# Tuning a minibinder against a bacterial PIN domain protein

The target was a bacterial PIN domain-containing protein, possibly a single domain of a longer chain. Its binding site combined helices, loops and a little strand, with a hydrophobic patch bordered by charged side chains.

Target sequence: MITVCDTGPIVAYLNRNDPYHDWATAVMKQLRPPLLTCEAVLTEAVYFLRDDALDIDPLFLMLERAALLIDFDMSAHWPRMHTLMRRYPSMDLADASIVVISDVHARSQVLTLDVNDFSTYRRNDRRVIPFISPAARQARERRRRPATRRGQRRSRVRLR

Starting minibinder, 64 residues: MSIKEIFRTGTSEEILEFLAEVVEEQGIEATPEEVRRLLAWLVFHPDVYDDEDAFEELVREFFE

The two are predicted to dock like this:
């Protein structure tokens, strides 16, 4: 089973104070690396780590040791990404990249904190995207949430 | 040198050489690519770096 890794789990794994840190640590021990990802996700991860004043070196160590693998060529896939983002207007570049990687790997699953978005997205021919998320995230998604002032790009990882 | 110290301070090449020796000592025939995959897997198991028996068991499990 190939795992495609979204921003939220990466940040949760690397940030000991993240509410989902213990979940991210436990789930990644059960997965077979490399976890596939893309530059758009890594761009977001660096932003959130630095926004929380965390060292980025552990992220690059994961790349060096092939725990994470950048396995996405946007130049080859931007027409499909454009189609997806027109179909799902709230889909950002990282989400579109993750969905296309999922299209390429028929036997794949997405690791994410964004239950609402990945429950909604469909890959090739309207197929459901298999995904793993924490049970607490699923419970929280059943409750209404106020919109944040910035309409946020984080994978909604904060609530303890 | 402890396992934890090797993983903390070693270059990827030094760690891969160490892992190749561990795998050989367990009687496992592994390609260089399989040893690289073992390293990637061990990144997510830092808890075994302090426990030599758990480390060796995890290595064996990877090849099963």
């Amino acid at each position: 089973m190939i795992t495609v890794c979204d921003t939220g789990p990466i940040v949760a794994y690397l940030n000991r104070n993240d509410p989902y840190h213990d979940w991210a640590t436990a789930v990644m021990k059960q997965l077979r690396p490399p976890l596939l990802t893309c530059e758009a996700v890594l761009t977001e991860a660096v932003y959130f780590l630095r926004d929380d004043a965390l060292d980025i070196d552990p992220l690059f160590l994961m790349l060096e040791r092939a725990a994470l693998l950048i396995d996405f060529d946007m130049s080859a896939h931007w027409p499909r990404m454009h189609t997806l983002m027109r179909r799902y207007p709230s889909m950002d570049l990282a989400d579109a990249s993750i969905v296309v990687i999922s299209d390429v790997h028929a036997r794949s699953q997405v690791l994410t904190l964004d239950v609402n978005d990945f429950s909604t997205y469909r890959r090739n021919d309207r197929r459901v995207i298999p995904f793993i998320s924490p049970a607490a995230r699923q419970a929280r998604e059943r409750r209404r949430r106020p919109a944040t002032r910035r309409g946020q790009r984080r994978s909604r990882v904060r609530l303890r | 040198m402890s396992i934890k110290e090797i993983f903390r301070t070693g270059t990827s090449e030094e760690i891969l050489e160490f892992l190749a020796e561990v795998v050989e000592e367990q009687g496992i025939e592994a390609t260089p690519e399989e040893v690289r995959r073992l390293l990637a897997w061990l990144v997510f198991h830092p808890d075994v770096y302090d426990d030599e028996d758990a480390f060796e068991e995890l290595v064996r499990e990877f090849f099963e």

All structures and binding outcomes here were computed, not measured.

In the starting model, the binder's third helix laid Phe44 against target Tyr13, Met28, Leu35, Met62 and Ala67. On one side, binder His45 and Asp47 engaged target Lys29. On another, binder Phe7, Leu39 and Val43 met target Arg65, while binder Ser12 hydrogen-bonded to target Glu64. Each variant was built on, and compared with, the best design so far, called the current lead.

## 1. F44E

F44E was predicted to weaken affinity for the target. Replacing the aromatic ring with a carboxylate removed its packing against the hydrophobic patch. The binder adopted a different pose, in which Glu44 lay near the like-charged target Asp71. A charged group was probably a poor match for the nonpolar surface, and the starting design remained the current lead.

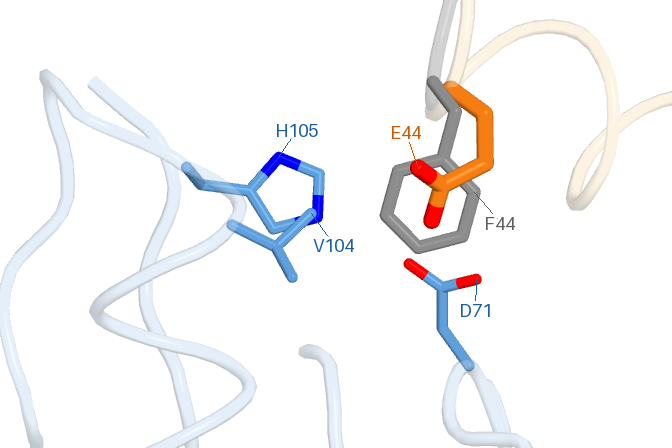
F44E near target Asp71, Val104 and His105, with the old binder laid onto the new pose, the old side chain gray, the new one orange and target residues blue. The close-ups each come from a single predicted structure, whose polar contacts are dashed; the discussion ignores those that don't recur across predictions.

## 2. R37E

Modelled engagement of the target by the R37E variant persisted essentially unchanged. Binder Arg37, in helix 3, had made no consistent contact, and the glutamate only grazed target Arg32. So little contact may explain why a charge reversal was tolerated. The mutation was not kept.

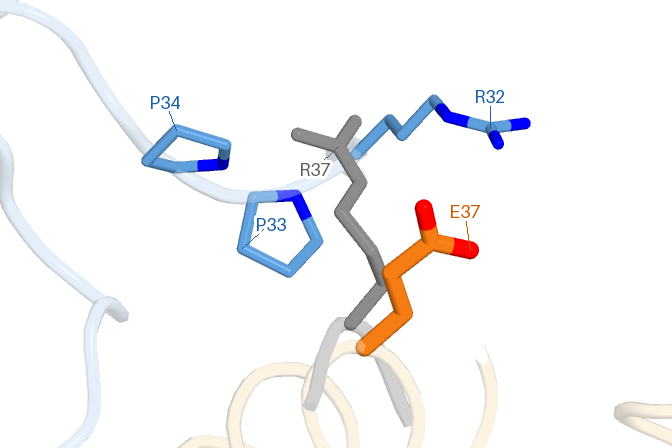
R37E beside target Arg32, Pro33 and Pro34.

## 3. I15V/L39Q

The predicted consequence of I15V/L39Q was preserved binding. Binder position 15, in helix 2, skimmed target Arg65 with either side chain, and Gln39 in helix 3 rested against that arginine as leucine had. New hydrogen bonds ran from the binder's Gly10 backbone to target Arg65, and from binder Ser12 to Arg65 and the target's Glu64 backbone. They brought no clear benefit, and the current lead stayed.

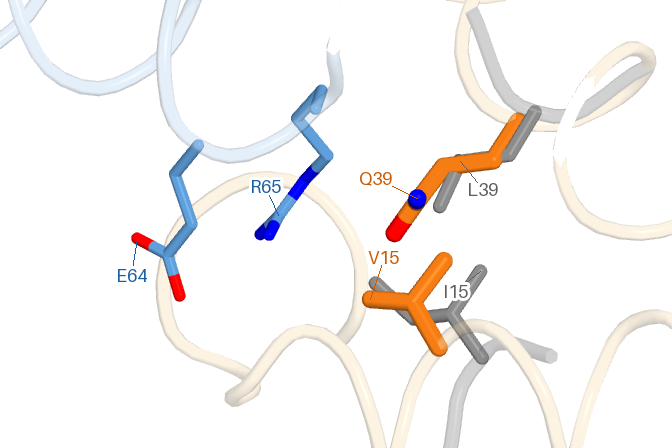
I15V/L39Q with target Glu64 and Arg65.

## 4. F44W

The takeaway for F44W was that computed binding deteriorated. Tryptophan retained all of phenylalanine's partners and also reached target Leu68, while binder Arg37 came near the similarly charged target Arg32. The bulkier ring may have fitted less comfortably or nudged the helix into that repulsion. Touching more of the patch was not enough, and Phe44 was retained.

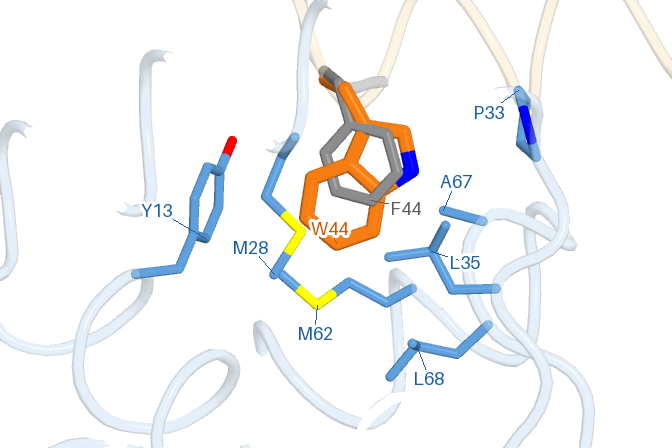
F44W among target Tyr13, Met28, Leu35, Met62, Ala67 and Leu68.

## 5. A40G

A40G was predicted to improve affinity for the target. Binder Ala40 had leaned against target Pro33 and Ala66, whereas glycine formed a backbone-to-backbone hydrogen bond with target Arg65. Glycine usually costs a helix some stability, but here removing the methyl group plausibly let helix 3 approach the target's main chain more closely. This variant became the current lead.

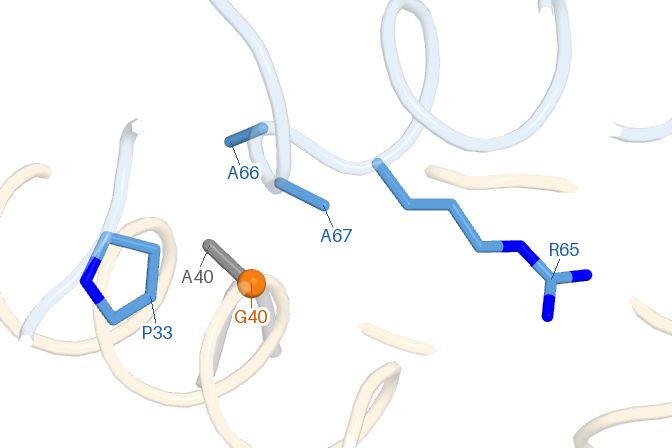
A40G facing target Pro33, Arg65, Ala66 and Ala67.

## 6. L39E/D47G

Predicted engagement of the target by the L39E/D47G variant waned. Binder Glu39 kept the packing against target Arg65 and added a salt bridge, and binder Ile15 settled against the same arginine. Further along helix 3, however, Gly47 lost the salt bridge that aspartate had made with target Lys29. That loss may have outweighed the gains, although neither mutation was tested alone. Both were dropped.

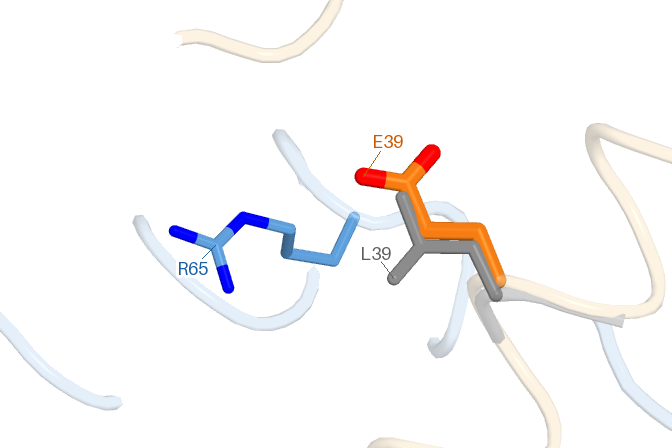
L39E next to target Arg65.

## 7. G10L/I15V/E17A

The computed consequence of G10L/I15V/E17A was strengthened binding. In the binder loop preceding helix 2, Gly10 had only brushed target Arg65, but Leu10 hydrogen-bonded to it through the backbone. Binder Val15 stayed marginal, and position 17 had no regular partner before or after. Binder Ser12 also gained a hydrogen bond to Arg65, and binder Phe44 reached target Pro33. The loop may have been better seated, but no single mutation could be credited. All three entered the current lead.

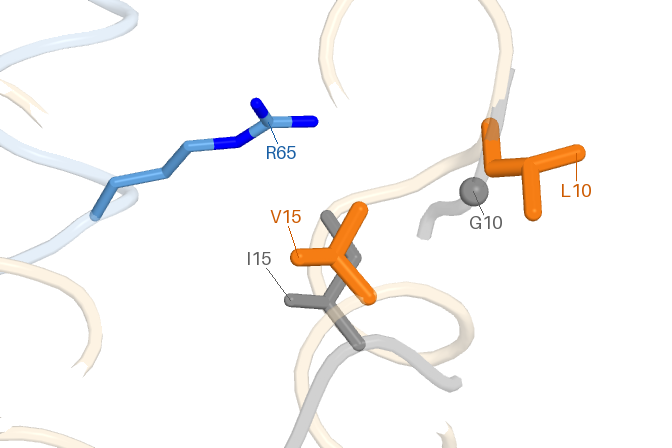
G10L and I15V around target Arg65.

## 8. R36Y/F44W/D47T

For R36Y/F44W/D47T, the takeaway was that predicted binding deteriorated sharply. Binder Tyr36 kept arginine's contact with target Ala66, adding packing against target Arg65 and a hydrogen bond to the Glu64 backbone. Binder Trp44 touched the same residues as phenylalanine, while Thr47 gave up the salt bridge to target Lys29. Tryptophan had already been unfavorable alone, and losing the charge pair may have compounded that. The current lead was unchanged.

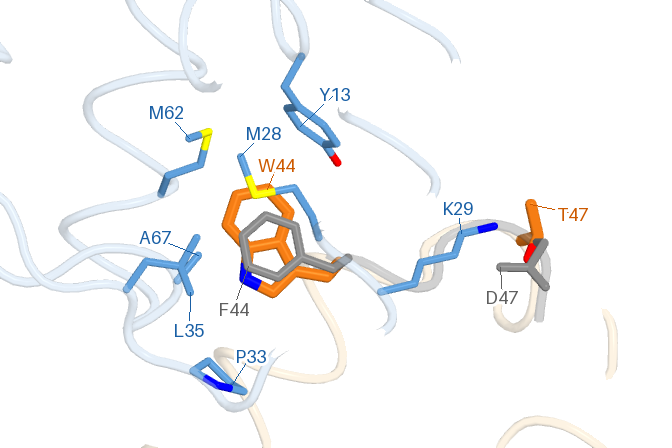
F44W and D47T with target Tyr13, Met28, Lys29, Pro33 and Met62.

## 9. F44G/H45E/F62W

F44G/H45E/F62W was predicted to weaken affinity greatly. The binder could no longer be placed reliably, so its new contacts could not be interpreted. Previously, its Phe44 had covered the hydrophobic patch, His45 had packed against target Lys29 and hydrogen-bonded to its backbone, and Phe62 in helix 4 had rested on target Arg32. Removing the central ring was a likely contributor, though all three contact points changed together. None of the mutations was kept.

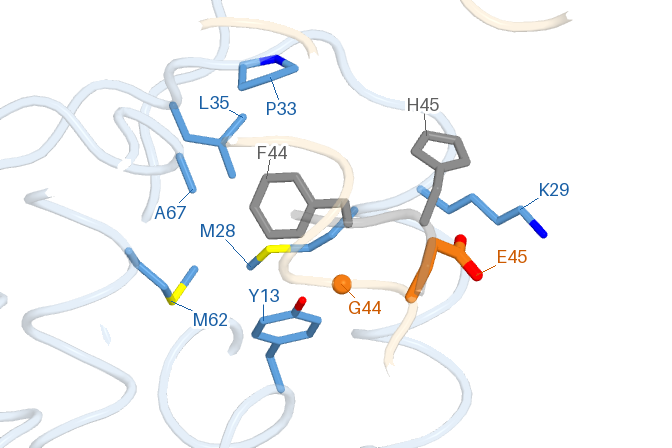
F44G and H45E with target Tyr13, Met28, Lys29, Leu35 and Met62.

## 10. L10N/L39V/F44W

Computed engagement of the target by the L10N/L39V/F44W variant fell steeply. No trustworthy arrangement of the complex emerged. In the current lead, the Leu10 backbone and Leu39 side chain both held target Arg65, while Phe44 occupied the patch. Disturbing the arginine's surroundings while enlarging the ring may have been too much, but no dependable contacts were available to confirm this. The variant was discarded.

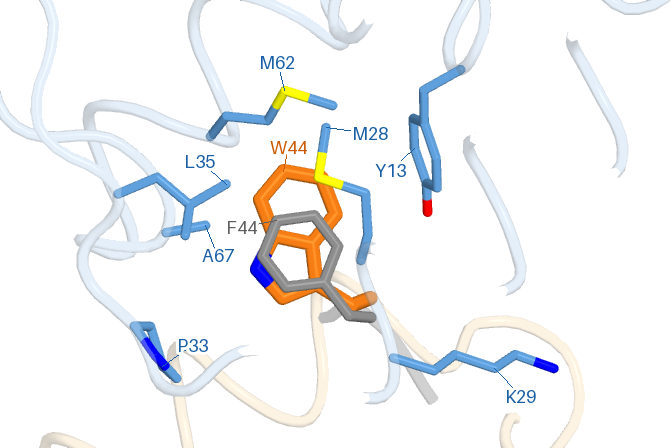
F44W with target Tyr13, Met28, Pro33, Leu35, Met62 and Ala67.

## 11. S12I/L39M

The predicted consequence of S12I/L39M was much weaker binding. Binder Ser12, in helix 2, had hydrogen-bonded to target Glu64 and Arg65 and nestled against the glutamate. Isoleucine, which has no hydroxyl, scarcely reached either. Binder Met39 still lay against Arg65, making the lost polar contacts the likelier cause, although the pair did not isolate it. The current lead stood.

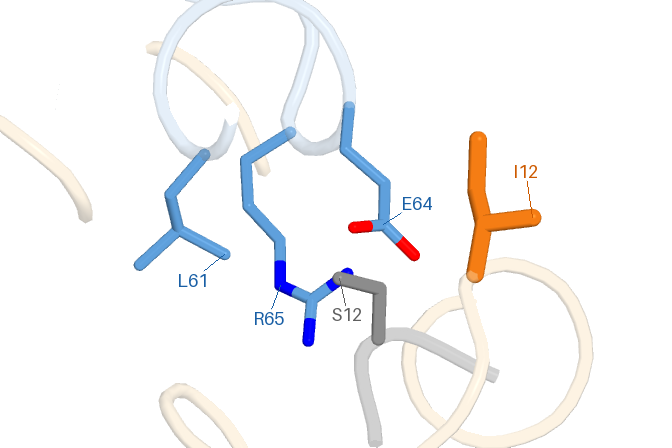
S12I near target Leu61, Glu64 and Arg65.

## 12. L10D/S12T/V43L

The takeaway for L10D/S12T/V43L was that modelled binding deteriorated. Binder Asp10 and Thr12 preserved their predecessors' hydrogen bonds, and binder Arg36 gained one to the target's Glu64 backbone. In helix 3, Val43 had packed against target Arg65 and Ala67, with its backbone hydrogen-bonded to target Tyr13. Leucine kept Arg65 and reached target Met62, but lost Ala67 and Tyr13. The longer side chain may have shifted the helix, though the other mutations could also have contributed. All were dropped.

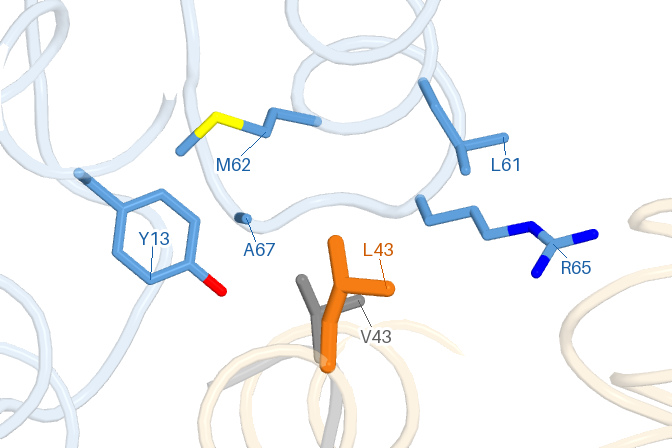
V43L among target Tyr13, Leu61, Met62, Arg65 and Ala67.

## 13. H45F/P46E

H45F/P46E was predicted to improve affinity for the target. Binder Phe45 still lay against target Lys29, and although histidine's hydrogen bond to that residue's backbone disappeared, binder Trp41 now supplied one. Binder Glu46 lightly touched target Arg16, where proline had had no stable partner, and binder Phe44 lost contact with target Pro33 and Leu35. The phenyl ring may have suited lysine's aliphatic stem, or removing proline may have relaxed the end of helix 3. Both mutations joined the current lead.

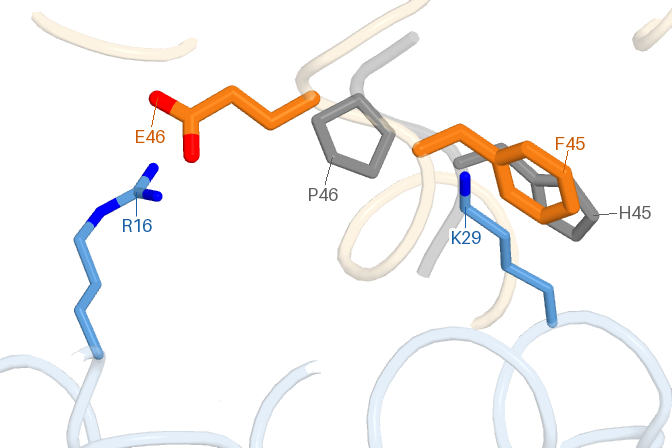
H45F/P46E beside target Arg16 and Lys29.

## 14. E25A

Predicted engagement of the target by the E25A variant stayed about level. Neither glutamate nor alanine at this position in binder helix 2 made a lasting contact, consistent with a site outside the interface. Binder Arg36 picked up packing against target Ala66 without evident benefit, and the mutation was not adopted.

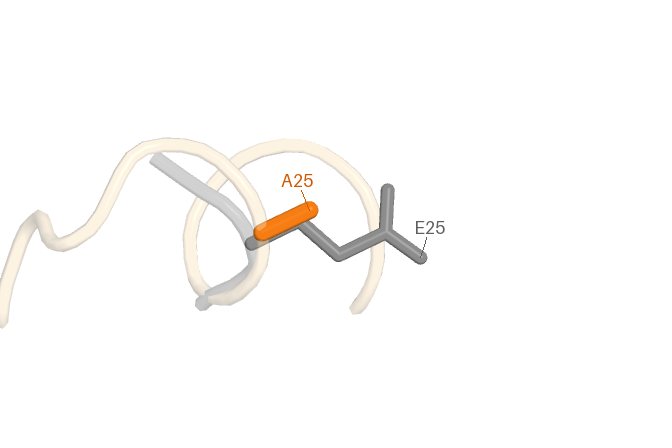
E25A, with no target residue close enough to be drawn.

## 15. T11S/E25A/W41H

The modelled consequence of T11S/E25A/W41H was preserved binding. Binder loop position 11 remained at the fringe of target Arg65, and position 25 stayed clear of the interface. Binder His41 lost tryptophan's hydrogen bond to the target's Lys29 backbone but still rested on target Pro33, suggesting that a smaller ring sufficed. Binder Arg37 also approached the like-charged target Arg32. The current lead was retained.

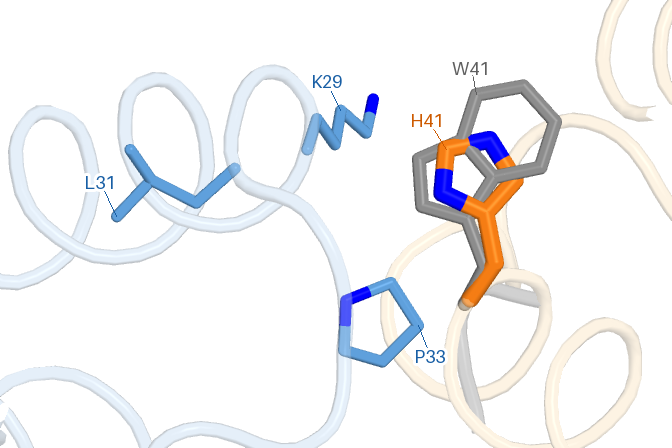
W41H with target Lys29, Leu31 and Pro33.

## 16. R36K/W41H

For R36K/W41H, the takeaway was that predicted binding held steady. Binder Lys36 traded arginine's hydrogen bond with the target's Glu64 backbone for packing against target Ala66. Binder His41 again kept target Pro33 while losing the bond to Lys29. Neither hydrogen bond appeared essential, and neither mutation was carried forward.

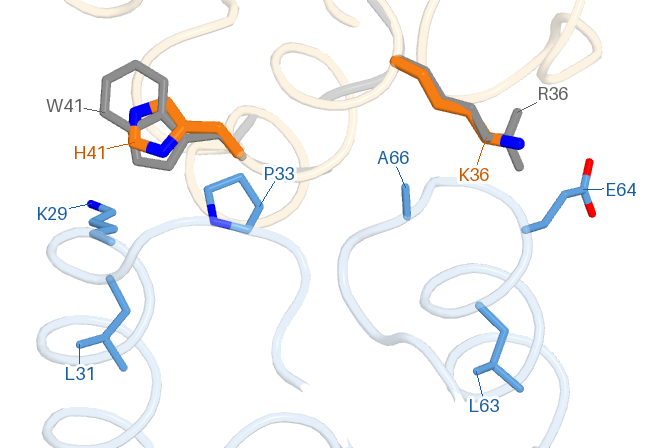
R36K/W41H near target Lys29, Pro33, Glu64 and Ala66.

## 17. V35I/R37Q

V35I/R37Q was predicted to leave affinity about as it was. Position 35 in binder helix 3 made no persistent contact as valine or isoleucine. Binder Arg37 had hydrogen-bonded to the backbone of target Pro33, whereas glutamine only skimmed Arg32 and Pro33, so that bond probably contributed little. The current lead stayed in place.

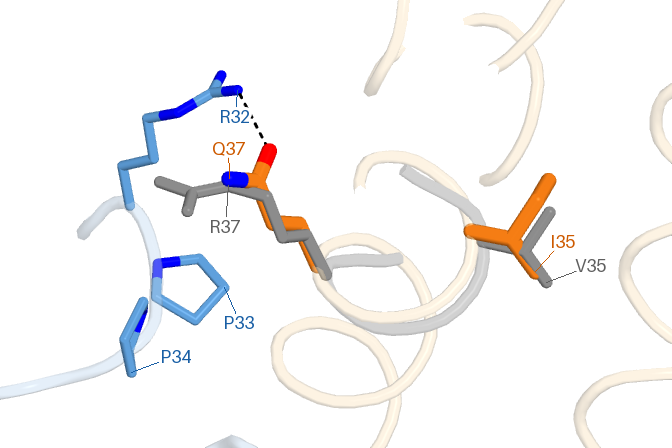
V35I/R37Q alongside target Arg32, Pro33 and Pro34.

## The final design and what this target wants

The best design was variant 13, carrying G10L/I15V/E17A/A40G/H45F/P46E. Its predicted binding was far better than that of the start, and its interface was modelled with confidence.

Final sequence: MSIKEIFRTLTSEEVLAFLAEVVEEQGIEATPEEVRRLLGWLVFFEDVYDDEDAFEELVREFFE

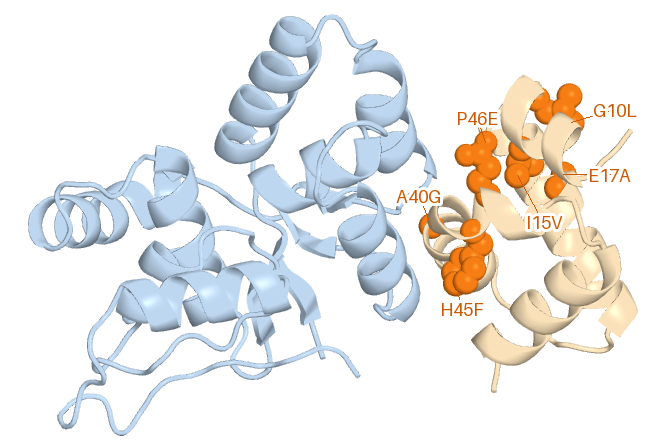
The final complex, with the target pale blue, the binder pale orange and the side chains that differ from the start as orange spheres.

The predictions favored a helix that placed Phe44 against target Tyr13, Met28, Met62 and Ala67, with glycine at binder position 40 and a compact valine at 43. Around target Lys29, they favored an acidic side chain at binder position 47 and the Phe45/Glu46 pair. Around target Glu64 and Arg65, they favored backbone hydrogen bonds from binder positions 7 and 10, a small hydroxyl at 12 and packing from Leu39. Binder Leu10, Val15 and Ala17 helped as a group. Among these preferences, only those at 40 and 44 rested on single mutations.

Either tryptophan or histidine at binder position 41 could cover target Pro33, and binder positions 11, 25, 35 and 37 tolerated the substitutions tried. The predictions argued most directly against glutamate or the larger tryptophan at 44. They also disfavored combinations that removed that ring, lengthened Val43, made position 12 hydrophobic or broke the salt bridge between binder Asp47 and target Lys29.